# An antibody Fv against a DUF5666 domain

The starting design is an antibody Fv that sits across a loop of its target, a DUF5666 domain-containing protein from Verrucomicrobiota. All structures here are computer models, and every binding outcome is a prediction drawn from them, not a measurement.

Target: MNLIYGEIVEVEVEDGMRFGNVTVSGAMKKVSLDLVQDVKKGDKVLLCDGVAIAKSNDSQITNFGNHVLGDSR

Starting design: VH: QVQLVQSGSELKKPGASVKVSCKASEYISKKSVINWVKQAPGQGFEWMGWIHIGIGVRTYAQGFTGRFVFSLDTSVSTAYLQISSLKAEDTATYYCANGRNLINHYWGQGTTVTVSS VL: DVVMTQTPPSLPVNPGEPASISCRSSQSLLDSYGETYLHWYLQKPGQSPQLLIYKVSNRFSGVPDRFSGSGSGTDFTLKISWVEAEDVGVYFCSQSYGSPITFGGGTKLEIK

Structure prediction before any mutation:
């Protein structure tokens, strides 16, 4: 399990569900945006296994705590 | 329709630990989360954070980053909240809730933890 | 944190009468894509909370059409067009636009 940053290139909204096309080290990935609010083109998001879990300056990341289960697994 | 059944209420002394369970009636979506929510006596609801079912990533709200641990046992469709080093201010009813898109679609009935000397 | 202010805290009504509950947020809950992250829940006596309305006005599965939601930006309303005895309980709004998720203080609906 890896935590990596990606940059939002495009946001798709369909039936209230949001998906992002993100660049990660030059590769494009389509990721779920269900867990992050108000994501726009150019935003950097923290990804875990193809899911955006926070924006780069989101207070949720700072409240992730010292539990390694979600970070290192 | 997901039904969440939580473990029974607990009376604890300060310094002890408690582990609250939240069992789903059926397999829940790997694209969803379990939220944990605290309601202290006479207070409103306070969001504690979530655990993602499919990838196991956890997010804790500020104030819940120390003594609180979310976990899953997918073999028995159960989420857990563990609180260690219990304090009097941990006296509350704790709810689990399941949903996507940060909407709490389905809730457990709540588990009351009472911490008293 | 987004503060949710809910009024009234207590709402006694006669059966068959309409009811209206107000919820205000300390900032807009509208995102850049036109979605507004305001939800309504009901906790009936002795029961788990249940979702009534999501994203302002969408009734969740199984919710009667006498429940409706409206509003925009920072001001939101839950309406019950006629109150029935099974509607008693505590109603609360919630926002999931900002982190952390926050809740209104609740409105206890009672039959007079």
């Amino acid at each position: 399990m890896n935590l990596i940053y990606g940059e939002i290139v495009e946001v798709e909204v369909e039936d209230g569900m949001r998906f992002g096309n993100v660049t990660v080290s030059g590769a494009m990935k389509k990721v779920s945006l269900d867990l992050v609010q108000d994501v726009k083109k150019g935003d950097k998001v923290l990804l875990c296994d193809g899911v955006a879990i926070a924006k780069s300056n989101d207070s949720q990341i700072t409240n992730f705590g010292n539990h390694v289960l979600g970070d290192s697994r | 329709q997901v039904q969440l059944v939580q473990s029974g209420s607990e009376l604890k002394k300060p310094g002890a630990s408690v582990k609250v369970s939240c069992k789903a009636s059926e397999y829940i979506s790997k694209k969803s989360v379990i939220n944990w929510v605290k309601q202290a006596p006479g207070q409103g609801f306070e969001w504690m954070g979530w655990i993602h079912i499919g990838i196991g990533v956890r997010t804790y709200a500020q104030g819940f980053t120390g003594r609180f641990v979310f976990s899953l046992d997918t073999s028995v469709s159960t989420a857990y909240l563990q609180i260690s080093s219990l304090k009097a201010e941990d006296t509350a009813t704790y709810y689990c809730a399941n949903g996507r898109n940060l909407i709490n679609h389905y809730w457990g009935q709540g588990t009351t933890v009472t911490v008293s000397s | 944190d987004v503060v949710m202010t809910q009024t009234p805290p207590s709402l006694p009504v006669n059966p068959g009468e309409p009811a209206s509950i107000s919820c205000r947020s300390s900032q807009s809950l509208l995102d850049s894509y036109g979605e507004t992250y305001l939800h309504w829940y009901l906790q009936k006596p002795g029961q788990s909370p249940q979702l009534l309305i999501y994203k302002v006005s969408n009734r969740f599965s199984g919710v009667p059409d006498r429940f409706s939601g409206s509003g925009s930006g920072t001001d939101f309303t839950l309406k019950i067009s006629w109150v029935e005895a099974e509607d008693v309980g505590v109603y609360f709004c919630s926002q999931s636009y900002g982190s952390p998720i926050t809740f209104g203080g609740g409105t206890k609906l009672e039959i007079k």

Numbering runs sequentially along each chain. Binder residues are marked heavy or light, and all others are the target's.

Heavy Trp50, His52 and Leu102 gather around the target's Leu35, while heavy Ile55 rests on Cys48 and Val51. Heavy Arg100 forms a salt bridge with Asp34, and the light chain hydrogen-bonds to Arg18, Gln37, Asp38 and Val39. Each step mutates the reference, meaning the best design so far, and is compared with it.

## The heavy chain at Leu35, Val51 and Asp34

The first step puts isoleucine in place of heavy Val33, and predicted affinity is essentially unchanged. Valine only grazes Leu35, whereas isoleucine packs against it in a shifted pose. The extra contact brings no clear benefit, so valine stays.

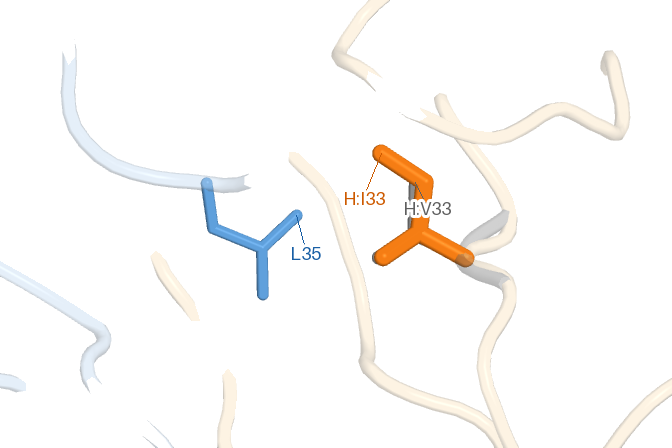
Isoleucine in place of heavy Val33 near Leu35, with the old binder laid onto the new pose, the old side chain gray, the new one orange and the target blue. In every panel, a dashed line is a polar contact in that particular model; the description keeps to bonds found in a majority of the models.

With tyrosine in place of heavy Ile55 and glycine in place of light Ser32, predicted affinity is far lower. Isoleucine had packed on Cys48 and Val51, and serine had hydrogen-bonded to Asp38. The mutant cannot be placed reliably, and the two effects cannot be separated.

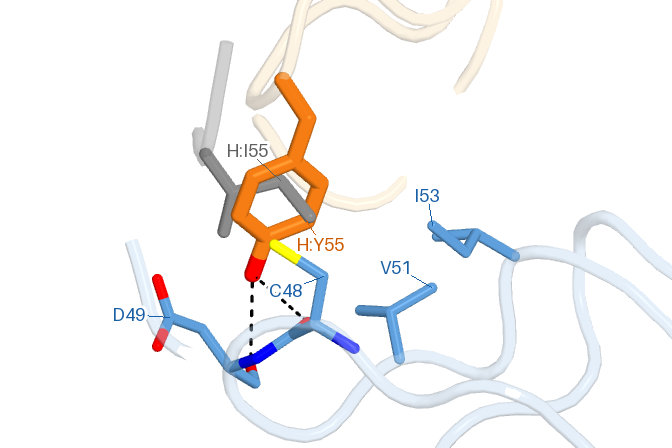
Tyrosine in place of heavy Ile55, with Cys48, Val51 and Ile53.

Asparagine in place of heavy Ile55 gives lower predicted affinity. The pose is again uncertain, but a polar amide plausibly suits Cys48 and Val51 less well than a branched hydrocarbon does.

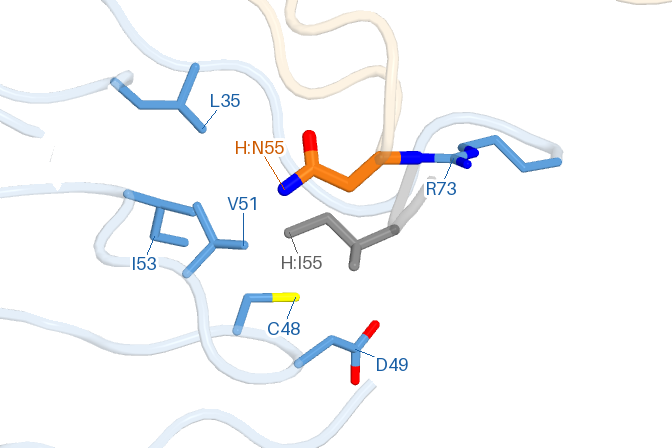
Asparagine in place of heavy Ile55, with Leu35, Cys48 and Val51.

Next come tyrosines in place of heavy Arg100 and light Glu35, and predicted affinity is lower. The charge that paired with Asp34 is gone, while the glutamate had hardly reached Gly16. With no trustworthy pose, the cause remains open.

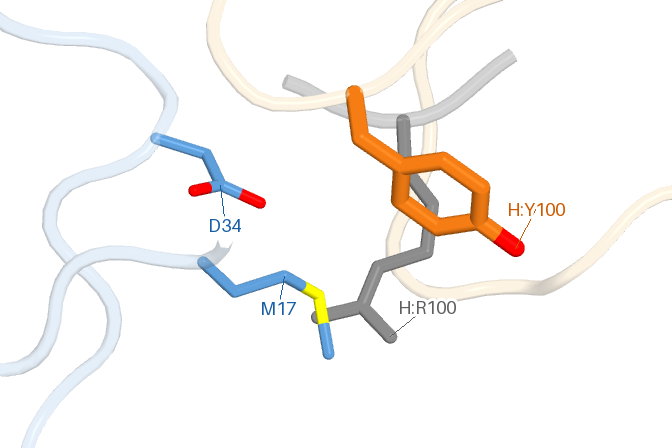
Tyrosine in place of heavy Arg100, with Met17 and Asp34.

## The CDR3 loops along Asp34 to Asp38

Histidine in place of light Tyr97 yields higher predicted affinity and becomes the reference. The smaller ring still packs on Asp38, though without tyrosine's hydrogen bond. As the pose shifts, light Asp31 moves away from the like-charged Asp38, heavy Asn101 and Leu102 engage Arg18, and light Tyr33 bonds to the Lys41 backbone. The benefit may come from this resettling.

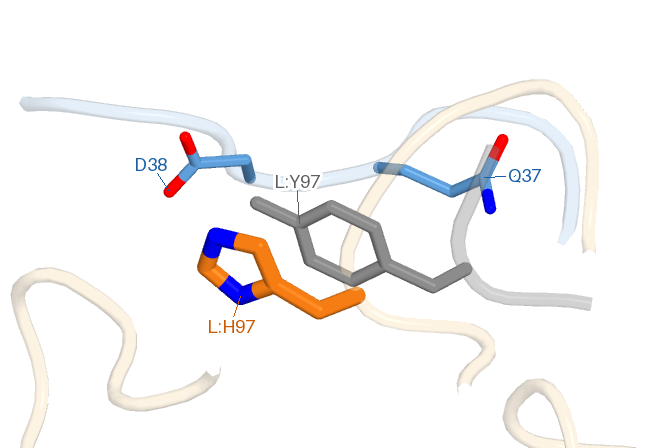
Histidine in place of light Tyr97, with Gln37 and Asp38.

For methionine in place of heavy Leu102 together with phenylalanine in place of light His97, predicted affinity is lower. Methionine packs on Leu35, giving up leucine's contacts with Arg18 and Gln37. Phenylalanine still lies against Asp38 but has no polar group to offer it. Either mutation could be responsible.

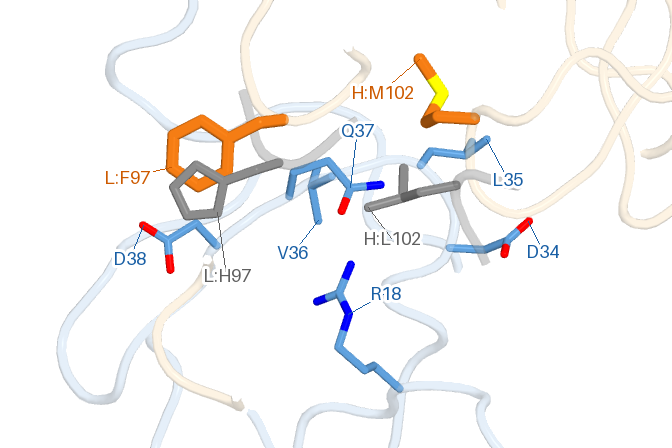
Methionine in place of heavy Leu102 and phenylalanine in place of light His97, with Arg18, Leu35, Gln37 and Asp38.

Tyrosine in place of heavy Arg100, now on its own, leaves predicted affinity lower. It packs on Met17 as arginine does but cannot form the salt bridge with Asp34, which is the likely cost in this setting.

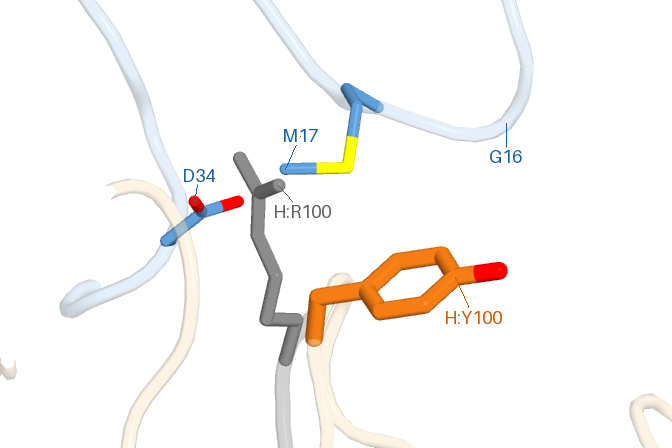
Tyrosine in place of heavy Arg100, with Gly16, Met17 and Asp34.

Predicted affinity is higher with histidine in place of heavy Leu102, and this mutation joins the reference. Leucine merely packed on Arg18 and Gln37. Histidine packs on Asp34 and Gln37 and hydrogen-bonds to the backbone of Leu33, Asp34 and Val36. Its ring nitrogens appear to satisfy exposed backbone groups, as a hydrocarbon cannot, outweighing the bonds that heavy Asn101 loses to Gly16 and Arg18.

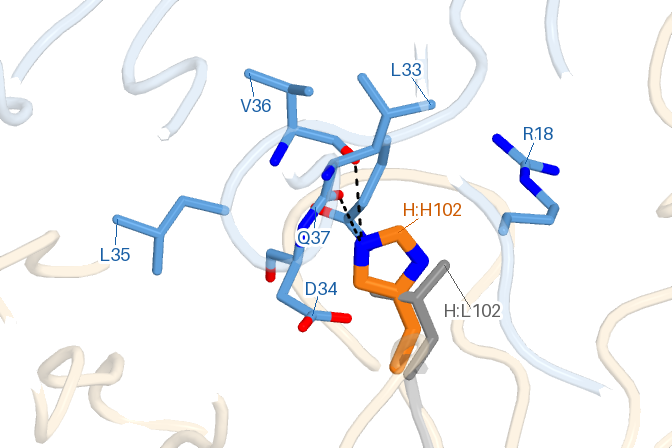
Histidine in place of heavy Leu102, with Leu33, Asp34, Val36 and Gln37.

## The light chain around Gln37 and Arg18

When glutamine stands in place of light Ser99, predicted affinity is lower. Serine only brushes Gln37, while the longer amide bonds to it and to the Leu35 backbone. However, heavy Arg100 and Asn101 lose their bonds to Asp34, and a new one from heavy His52 apparently does not compensate.

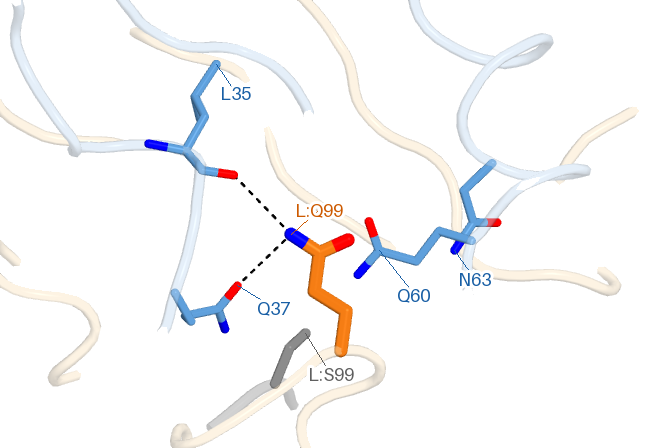
Glutamine in place of light Ser99, with Leu35 and Gln37.

Methionine in place of light Asp31 makes predicted affinity far lower. In the reference this aspartate now forms a salt bridge with Arg18, whereas neutral methionine packs on Asp38. Light Tyr37 also loses its bond to Arg18, suggesting that the charge pair organizes its neighbors.

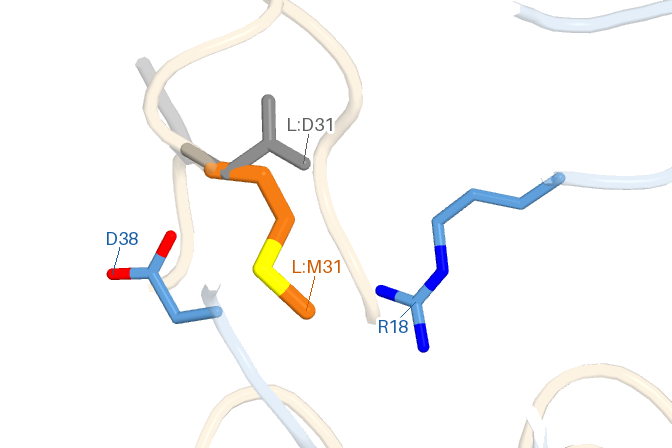
Methionine in place of light Asp31, with Arg18 and Asp38.

With aspartate in place of light Ser96, predicted affinity is lower. The backbone bond to Gln37 survives and the side chain adds its own, but heavy Arg100 and His102 lose their bonds to Asp34. Extra negative charge may be unwelcome near this acidic loop.

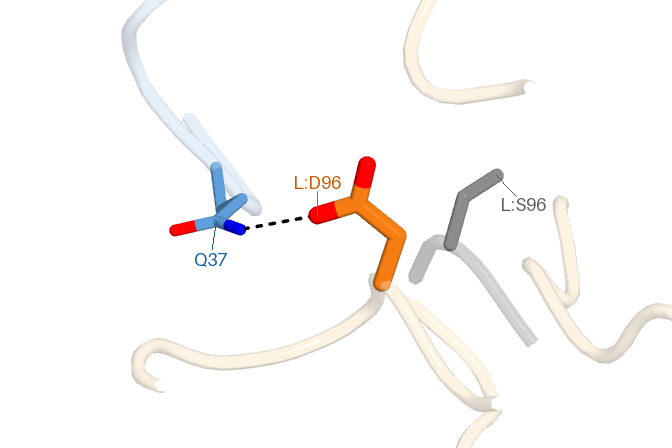
Aspartate in place of light Ser96, with Gln37.

Aspartate in place of light Tyr33 results in far lower predicted affinity. Tyrosine packed on Val11 and bonded to the Lys41 backbone. Aspartate meets Val13 and pairs with Arg18 in a shifted pose, where heavy Arg100 loses Asp34. The new salt bridge seems a poor exchange for an aromatic ring.

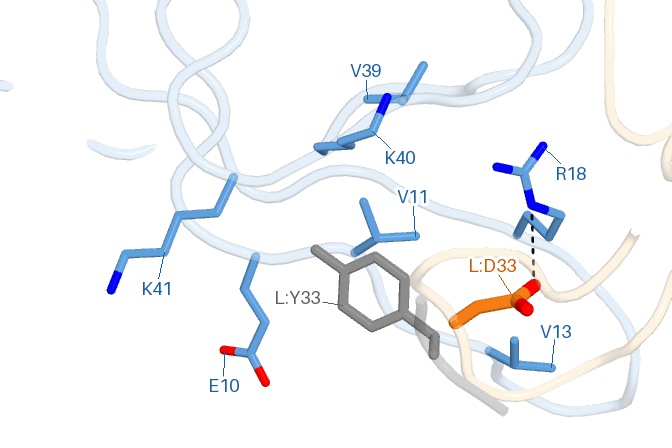
Aspartate in place of light Tyr33, with Val11, Val13, Arg18 and Lys41.

## The flanks at Met17 and Val11

Predicted affinity is far lower with isoleucine in place of heavy Arg100. No dependable pose emerges, but a short, branched side chain cannot pair with Asp34 and may also fail to reach Met17, which both arginine and tyrosine touch.

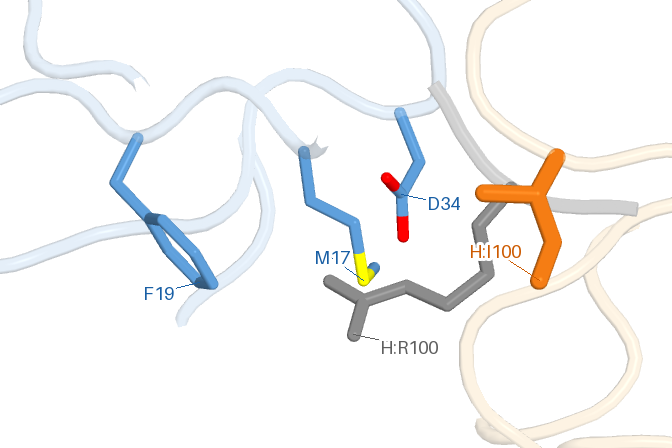
Isoleucine in place of heavy Arg100, with Met17, Phe19 and Asp34.

Another step combines tyrosine in place of heavy Arg100 with tryptophan in place of light Tyr33. Predicted affinity is higher, and both enter the reference. Heavy Tyr100 keeps Met17 and gives up the Asp34 salt bridge, while heavy Asn101 bonds to the backbone of Gly16 and Arg18. Light Trp33 extends tyrosine's Val11 contact across Ile8, Glu10, Lys40 and Lys41, and bonds to the Val39 backbone instead of that of Lys41.

Since heavy Tyr100 alone lowered predicted affinity in an earlier reference, the broad indole is a plausible source of the gain. It is never tried alone, however, so the credit belongs to the pair.

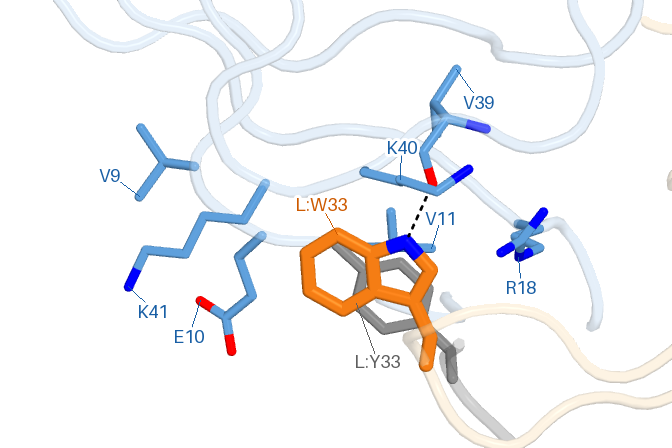
Tryptophan in place of light Tyr33, with Glu10, Val11, Val39, Lys40 and Lys41.

## The heavy-chain rings beside Leu35

Tyrosine in place of heavy His52 brings lower predicted affinity. It retains histidine's packing on Leu35 and Val51 and adds Ser32 and Asp34, so the contacts do not explain the decline.

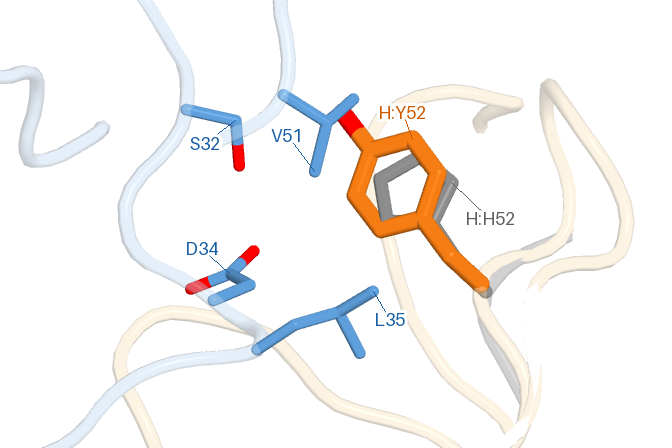
Tyrosine in place of heavy His52, with Ser32, Asp34, Leu35 and Val51.

With histidine in place of heavy Trp50, predicted affinity is lower. The smaller ring keeps Leu35 but loses Gln37, and heavy His102 loses its bond to the Asp34 backbone. Although light Ser99 picks up Gln37, tryptophan's breadth seems to support this loop better.

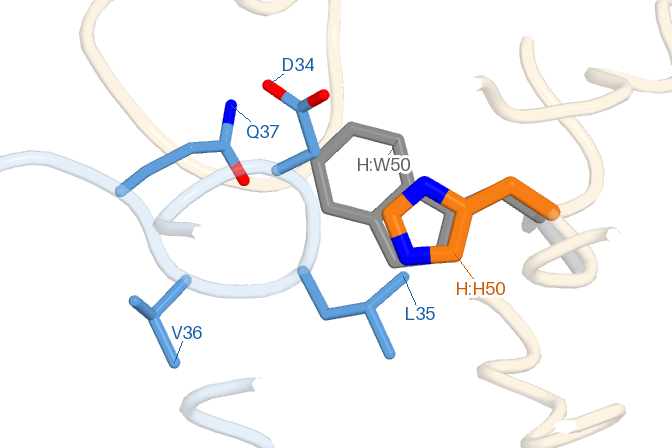
Histidine in place of heavy Trp50, with Asp34, Leu35 and Gln37.

## What the target wants from a binder

The best design carries heavy Tyr100 and His102 with light Trp33 and His97. Its modeled interface is confident, and its predicted affinity is far higher than that of the starting design.

Final design: VH: QVQLVQSGSELKKPGASVKVSCKASEYISKKSVINWVKQAPGQGFEWMGWIHIGIGVRTYAQGFTGRFVFSLDTSVSTAYLQISSLKAEDTATYYCANGYNHINHYWGQGTTVTVSS VL: DVVMTQTPPSLPVNPGEPASISCRSSQSLLDSWGETYLHWYLQKPGQSPQLLIYKVSNRFSGVPDRFSGSGSGTDFTLKISWVEAEDVGVYFCSQSHGSPITFGGGTKLEIK

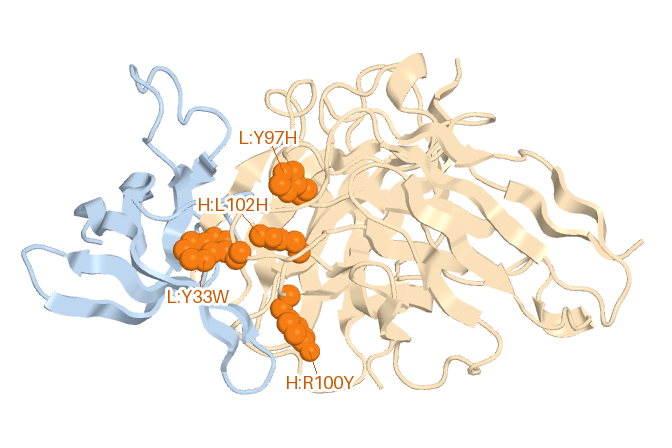
The whole final complex, with the target pale blue, the binder pale orange and the side chains that differ from the start as orange spheres.

The predictions favor a mixed grip on the loop from Leu33 to Asp38. Heavy His102 supplies a polar ring for its backbone, heavy Trp50 and His52 cover Leu35, and light His97 meets Asp38. Around this center, they favor branched, nonpolar heavy Ile55 on Cys48 and Val51, acidic light Asp31 opposite Arg18, and a large aromatic at light 33 over Val11 and Lys41. Heavy 100 suits a side chain that reaches Met17, with tyrosine favored only in the design that also has light Trp33. Heavy Arg58 to Tyr60 also meet the stretch from Asn66 to Asp71, though no step tests them.

The predictions disfavor removing the charge at light 31, adding acid at light 33 or 96, lengthening light Ser99, shrinking heavy Trp50, enlarging heavy His52, and placing asparagine at heavy 55 or isoleucine at heavy 100. A new hydrogen bond or salt bridge tends not to pay when existing bonds to Asp34 are lost with it.